Editing a minibinder against a bacterial FAD-binding protein

The target is an FAD-binding FR-type domain-containing protein from Gammaproteobacteria.

Target sequence: MAQRNPFHLFDVSVRQRIELSPSMLRFVFAGESLAQARSFGPDQRIKIFFPNDAGELSVPRGEDWYARYRDQHPAQRAPMRTYTVRALRPQAAELDVDFVAHGDTGPASRWALQARPGDRVVLMAPHASQDDSGGVEWRPPADVRDVLLIADETALPAVAGILESLAAQPQPPKVRAYIEVPLRADAVDLHGPPDLRIHWLPRAERRDTDAADYGARLIEAIRAAQLAPAQTRTDAAEAELSEIDIDREILWEQAAVTASGFYAWIAGEAGAVMAIRRHLVGERGFAKSAISFMGYWRKGRVLE

Starting binder sequence: SNDEVVEATIEKMRKAAEKGRELEIYLEYNEDVMERLKKVLSNVEDNLSRDMTEVVEGTFEGVPIKVTFMAPF

Backbone model:
Amino acid sequence: MAQRNPFHLFDVSVRQRIELSPSMLRFVFAGESLAQARSFGPDQRIKIFFPNDAGELSVPRGEDWYARYRDQHPAQRAPMRTYTVRALRPQAAELDVDFVAHGDTGPASRWALQARPGDRVVLMAPHASQDDSGGVEWRPPADVRDVLLIADETALPAVAGILESLAAQPQPPKVRAYIEVPLRADAVDLHGPPDLRIHWLPRAERRDTDAADYGARLIEAIRAAQLAPAQTRTDAAEAELSEIDIDREILWEQAAVTASGFYAWIAGEAGAVMAIRRHLVGERGFAKSAISFMGYWRKGRVLE
Amino acid sequence: SNDEVVEATIEKMRKAAEKGRELEIYLEYNEDVMERLKKVLSNVEDNLSRDMTEVVEGTFEGVPIKVTFMAPF
Repeated sequence: MAQRNPFHLFDVSVRQRIELSPSMLRFVFAGESLAQARSFGPDQRIKIFFPNDAGELSVPRGEDWYARYRDQHPAQRAPMRTYTVRALRPQAAELDVDFVAHGDTGPASRWALQARPGDRVVLMAPHASQDDSGGVEWRPPADVRDVLLIADETALPAVAGILESLAAQPQPPKVRAYIEVPLRADAVDLHGPPDLRIHWLPRAERRDTDAADYGARLIEAIRAAQLAPAQTRTDAAEAELSEIDIDREILWEQAAVTASGFYAWIAGEAGAVMAIRRHLVGERGFAKSAISFMGYWRKGRVLE
Repeated sequence: SNDEVVEATIEKMRKAAEKGRELEIYLEYNEDVMERLKKVLSNVEDNLSRDMTEVVEGTFEGVPIKVTFMAPF
């Protein structure tokens, strides 16, 4: 049911900046307006607008604000990036976001490295008045028994939230997770359901050691893994895996709700996710309808 | 290139139209690509940020087309 634009702008400031691991930061954002924010799932996406190079945080307001934002001169426009709601506490007017700490990349990464309590940003997030917002790909069947999670560090905040949501269920499913991270020290404890196994896959043991290629540890681990039993497939029905050219389009396929008892949520670098998609569906016979595949980003992007 | 993205997308639209099947495709946000695809579609609706993405809907040779432009992560 669509009524109005489901997203709202929230003026917030940094309450706390927490170093979770060598590659991961947590920001606790605060603002009274967050009492009216809402999250529709553990992988809920939002936008954050950061100060521009001049230190200005100019985000238009009102009914047609987004069109006016797009019309701003690029040098004046507040940079905007997509993040996962890691936690939302409306009663405390707090919203947590985890950032991957990238050294000298982009304005969001530079902001995250320098930000201090009191620094301001604008969030675009769902409002409490809404029934559904979009921006959520985690939609398992109610009777799911087996869950597979595959992620890199860009999707780790969503995986952490998913595990917490499953832990809260009266009869949680069996969960197996494969998570590629930059460093061994990034493999921090996560809270999850009792039948959980996490395969941490660091690209490097320490910052100054040789690192695996991005996605390589995930691909190798999944090819070797003993996963849920493959479903029987018919030649015609299961042979049609749509071609996606990740140089020209984004891999984004949400599972259809089925009664198979199995559900997988897979997100990260597009090349790795594509290779895993080909393996699971094309080679292992998993039903594509039971799996969500999301290319959150693409390494070595993109021809002009 | 933007040309390659536009041309590949139009080809997918053409194939969908031949089969009488609607098409949904996801692209990285790019204003030039978006504006060029709007010119190819009939009955265009440009939905602003409803689900934190730019969505362009329209018709190509009688079939519904939906293009979602993903904002950067």

All structures and binding effects here come from computation, and none has been measured.

Q: Binder loop residue D51 grazes the target's F7, S133, G134 and G135. Describe the change in predicted affinity resulting from D51→E.

A: Predicted affinity holds steady, and the starting design remains the running best. E51 forms a salt bridge with the target's R45 and rests against G135. The charge pairing may only repay the cost of fixing a longer, more flexible side chain in place.

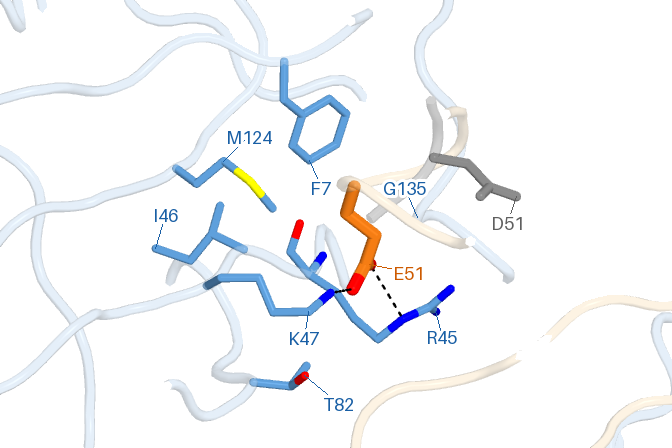
D51→E near the target's F7, R45 and G135, with the old side chain in gray, the new one in orange and target residues in blue. Dashes in these pictures mark polar contacts in a single prediction; some don't hold up in repeat predictions, and the text doesn't count them.

Q: V5, in the binder's first helix, lies against the target's R248. If V5→E were the only difference from the running best, would predicted binding remain the same?

A: No, it would decrease, so V5 stays. Glutamate looks like a natural partner for arginine, but this design has no reliably modelled pose, so its contacts cannot explain the loss. One possibility is that position 5 needs a nonpolar surface to meet the hydrocarbon part of R248.

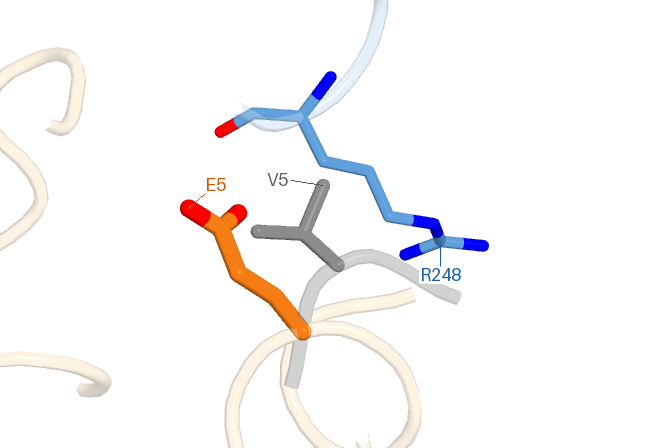
V5→E beside the target's R248.

Q: A71, in the binder's C-terminal loop, makes only faint contact with the target's K47, M80 and T82. Say whether A71→V raises predicted binding.

A: It does, and this design becomes the running best. V71 nestles against the target's K47, M80 and R81, and its backbone hydrogen-bonds to T82. Valine probably fills space that alanine leaves open, and its branching may steady an extended backbone. Elsewhere, binder residues E31 and E35 gain salt bridges to the target's R77 and R70, respectively.

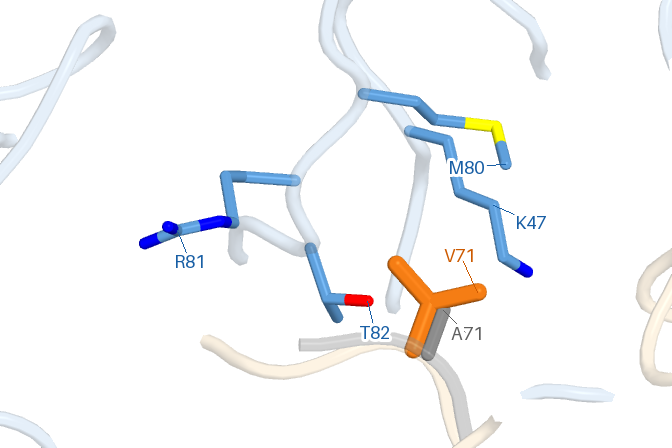
A71→V among the target's K47, M80, R81 and T82.

Q: M34, in the binder's second helix, just brushes the target's R70. If the binder carried M34→I, would its predicted binding get stronger?

A: Yes, it would get stronger, and I34 joins V71 in the running best. Isoleucine sits against the target's R70, where a stiffer hydrophobic side chain may support the arginine better than flexible methionine does. Binder Y29 and M52 also gain contact with the target's M80 and A125, while binder R50 and D51 lose some contacts, so the benefit may not be purely local.

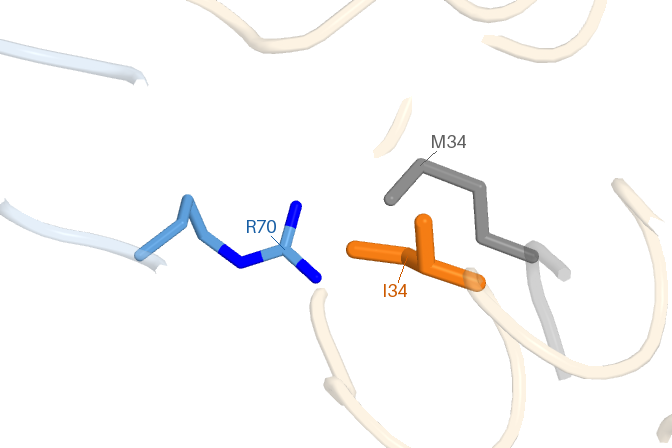
M34→I beside the target's R70.

Q: L48, on the binder's second strand, rests on the target's Y66. Describe the change in predicted affinity resulting from L48→N.

A: Predicted affinity falls, and L48 is kept. N48 only skims the target's Q3 and Y66. Binder E54 loses its hydrogen bond to Y66, and binder D51 loses its salt bridge to the target's R45. A small polar amide is probably a poor cover for an aromatic ring, and the neighboring contacts seem to loosen with it.

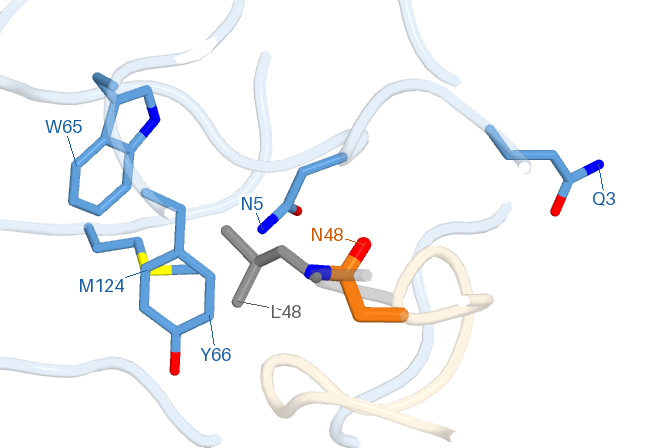
L48→N near the target's Q3, W65 and Y66.

Q: Binder I34 leans on the target's R70. Binder E54, on the third strand, lies against the target's Y66, hydrogen-bonds to it and forms a salt bridge with R70. If I34→V and E54→L were the only differences from the running best, would predicted binding remain the same?

A: No, it would decrease sharply, and neither edit is kept. V34 has no lasting contact with the target, and L54 hardly reaches R70. Valine is shorter than isoleucine, and leucine offers neither charge nor a side-chain hydrogen bond, so the pair plausibly weakens the hold on the target's Y66 and R70. This design alone cannot divide the loss between them.

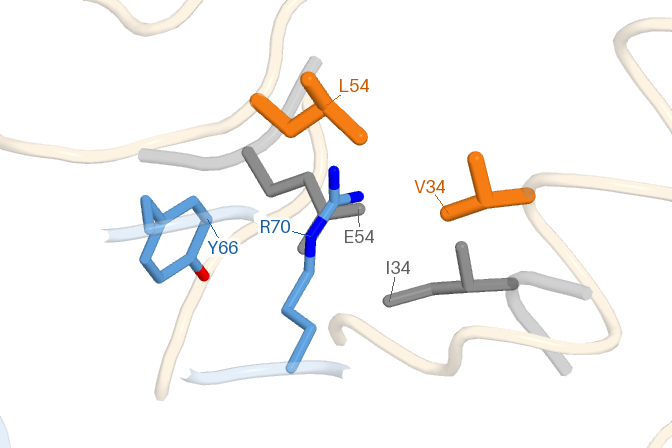
E54→L and I34→V near the target's Y66 and R70.

Q: Binder L48 contacts the ring of the target's Y66. Say whether L48→M raises predicted binding.

A: It doesn't; predicted binding is flat, and the running best keeps leucine. M48 still covers the target's Y66 and also reaches F7. Since methionine serves about as well as leucine and asparagine does worse, this position seems to need a sizable nonpolar side chain more than one exact shape.

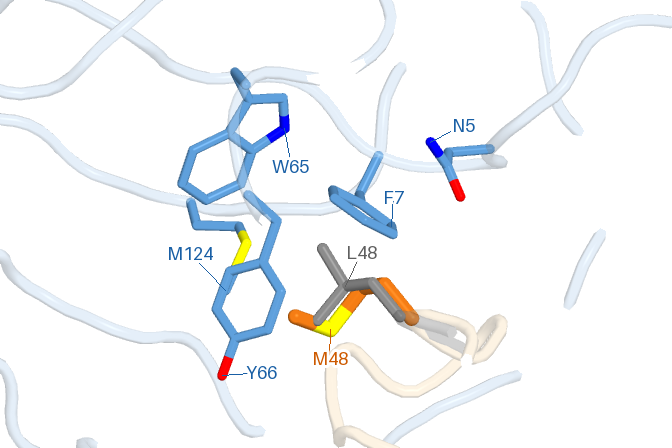
L48→M near the target's F7, W65 and Y66.

Q: D46, on the binder's second strand, sits at the edge of contact with the target's R70. If the binder carried D46→E, would its predicted binding get stronger?

A: No, it would weaken instead, so the running best is unchanged. E46 does form a salt bridge with R70. However, binder M52 loses contact with the target's A125, and binder P72 and F73 lose backbone hydrogen bonds to the target's R81. Reaching R70 may shift the binder at a cost greater than the salt bridge is worth.

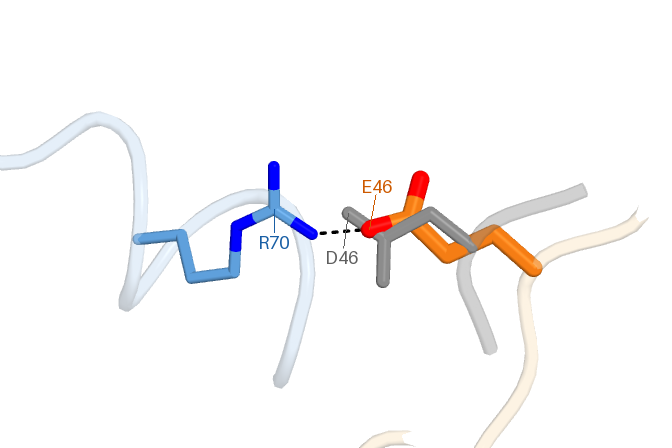
D46→E beside the target's R70.

Q: Binder E54 touches and hydrogen-bonds to the target's Y66 while pairing with the charge of R70. Describe the change in predicted affinity resulting from E54→L alone.

A: Predicted affinity falls, and E54 stays. L54 still lies against Y66, but the hydrogen bond and salt bridge are gone, and binder E31 switches from the target's R77 to R70. Nonpolar contact apparently cannot replace what the carboxylate supplies. The drop is smaller than with I34→V included, which suggests that shortening binder residue 34 carries its own cost in that pair.

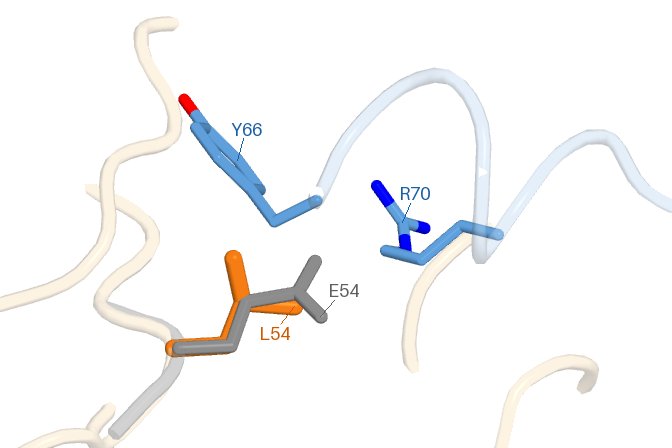
E54→L near the target's Y66 and R70.

Q: Binder V5 offers a small nonpolar surface to the target's R248. If V5→W were the only difference from the running best, would predicted binding remain the same?

A: Yes, it would remain about the same, and valine is retained. W5 also lies against R248, with no new partner for its large ring. With tryptophan tolerated and glutamate unfavorable, nonpolar character appears to matter more here than size.

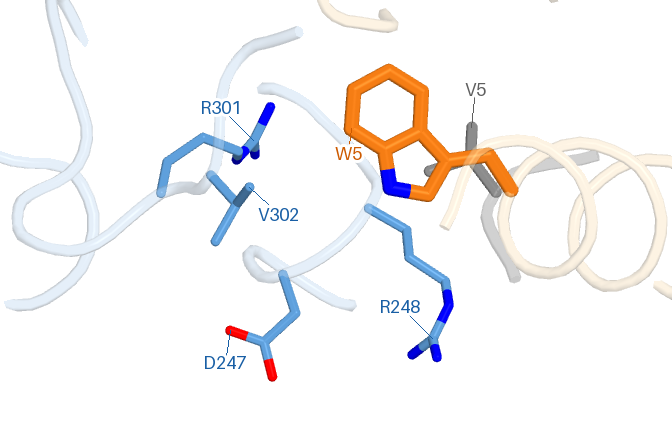
V5→W near the target's D247, R248, R301 and V302.

Q: M52, on the binder's third strand, contacts the target's M124, A125 and P126 and makes a backbone hydrogen bond to K47. The binder's terminal F73 sits among the target's R45, T82, Y83 and Y296, with backbone hydrogen bonds to R81 and Y296. Say whether M52→L together with F73→M raises predicted binding.

A: It doesn't; it lowers predicted binding greatly, and both edits are dropped. L52 keeps the K47 bond and touches the target's F7, R45, I46 and M124. M73 keeps most of phenylalanine's neighbors and adds T84, but neither it nor binder P72 bonds to R81 any longer. So much contact survives that the size of the loss is hard to explain. The flat ring at 73 or the flexibility of methionine at 52 may matter, but neither edit is tested alone.

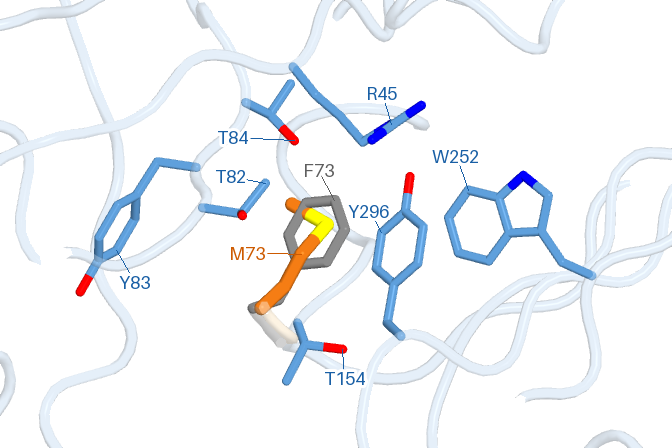
F73→M among the target's R45, T82, Y83, T84 and Y296.

Q: Binder D46 has slight contact with the target's R70, and binder T53, on the third strand, grazes the target's R45 and K47. If the binder carried D46→E and T53→N, would its predicted binding get stronger?

A: Yes, it would get stronger, and both edits enter the running best. N53 hydrogen-bonds to the target's K47, while E46 now has no persistent target contact. Binder S49 and R50 gain hydrogen bonds to the target's N5 and the backbone of D132, respectively. Because D46→E alone is unfavorable on the same background, T53→N is the likely source of the gain, perhaps because its amide reaches K47 better than threonine's hydroxyl does. Whether N53 would do as well beside D46 is untested.

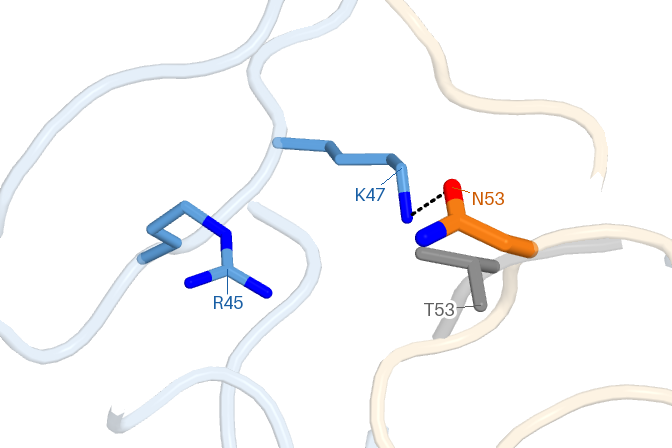
T53→N near the target's R45 and K47.

Q: E35, in the binder's second helix, only brushes the target's R70. Binder D51 now lies against the target's F7, G134 and G135, with a salt bridge to R45 and a backbone hydrogen bond to K47. Describe the change in predicted affinity resulting from E35→A with D51→E.

A: Predicted affinity falls steeply, and neither edit is carried forward. A35 makes no regular contact. E51 keeps the two target glycines but loses F7, R45 and K47, and binder E54 no longer lies against R70. D51→E is neutral in the starting design, where aspartate is loosely engaged, so the extra length may matter only once this loop fits closely. The loss could also come from removing E35's negative charge near R70.

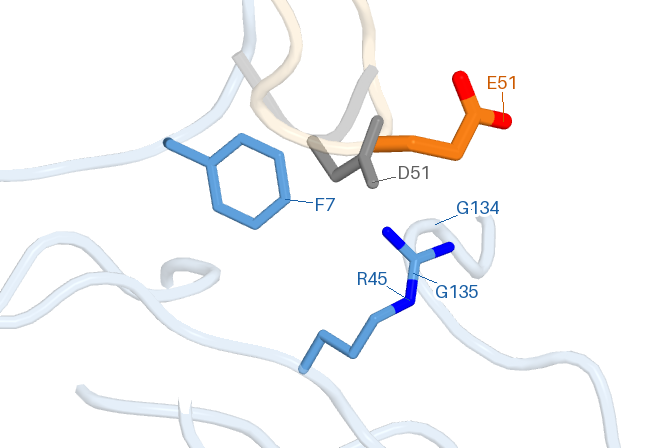
D51→E near the target's F7, R45, G134 and G135.

Q: E28, on the binder's first strand, has marginal contact with the target's I250. Binder loop residue P72 shares a backbone-to-backbone hydrogen bond with the target's T82. If E28→D and P72→K were the only differences from the running best, would predicted binding remain the same?

A: Yes, it would remain about the same, so the running best stands. D28 rests on I250, K72 preserves the bond to T82, and binder F73 gains contact with the target's W252. Position 72 binds through its main chain, which may explain why a very different side chain is tolerated, though the two edits could also offset each other.

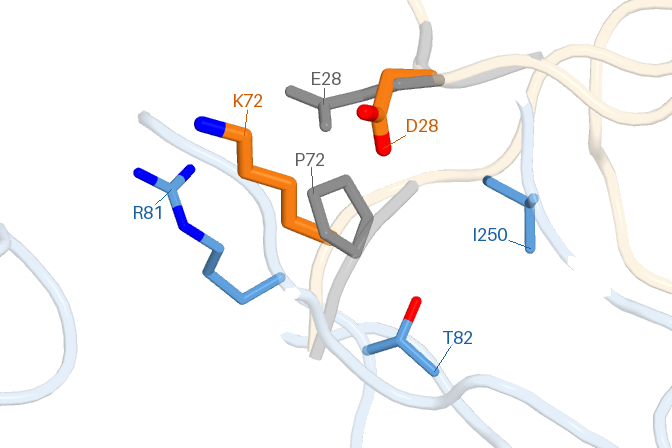
P72→K and E28→D near the target's R81, T82 and I250.

Q: K12, in the binder's first helix, hydrogen-bonds to the backbone of the target's E243 and lies along E249, forming a salt bridge with it. Say whether K12→I raises predicted binding.

A: It doesn't; it lowers predicted binding, and K12 is kept. I12 touches the target's I244 but makes neither polar interaction. Binder E4 and A8 also lose hold of the target's R248. Lysine's reach and positive charge probably anchor this helix to the acidic target loop in a way that isoleucine cannot.

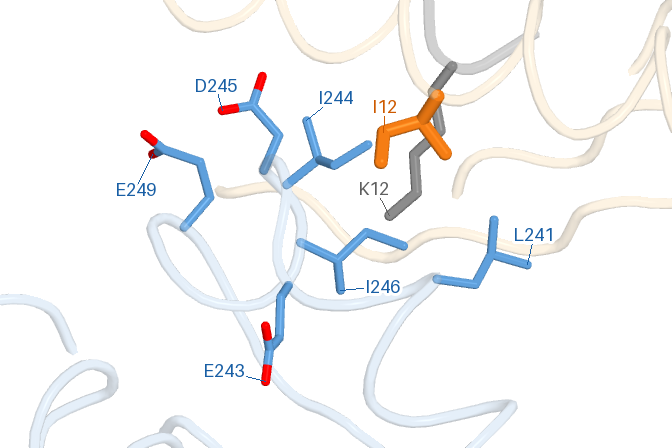
K12→I near the target's E243, I244 and E249.

The best design overall carries M34→I, D46→E, T53→N and A71→V. Its predicted binding is far better than that of the starting design, and its interface is modelled with confidence.

Final binder sequence: SNDEVVEATIEKMRKAAEKGRELEIYLEYNEDVIERLKKVLSNVEENLSRDMNEVVEGTFEGVPIKVTFMVPF

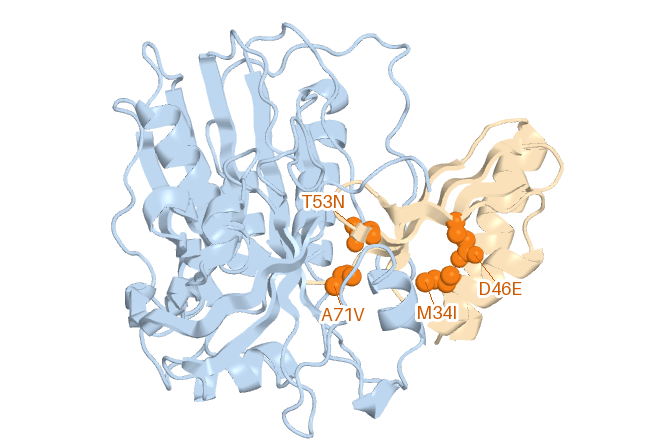
The whole final complex, with the target in pale blue, the binder in pale orange and the side chains that differ from the start as orange spheres.

The predictions favor nonpolar support at several binder positions: valine at 71 against the target's K47, M80 and R81, isoleucine at 34 against R70, leucine or methionine at 48 against Y66, and valine or tryptophan at 5 against R248. They favor polar partners at others: lysine at 12 for the target's E243 backbone and E249, glutamate at 54 for Y66 and R70, and asparagine at 53 for K47, seen only alongside E46.

Binder D51, M52 and F73 are well engaged and worth keeping, although the large predicted losses involving them come from paired edits. Binder Y26 and M70 cover the target's I250 and W252 but are untested. The predictions argue against glutamate at binder position 5, asparagine at 48, and hydrophobic replacements for K12 or E54. They also caution against valuing a salt bridge for its own sake, since the target's arginines often seem to reward a close fit more than another opposite charge.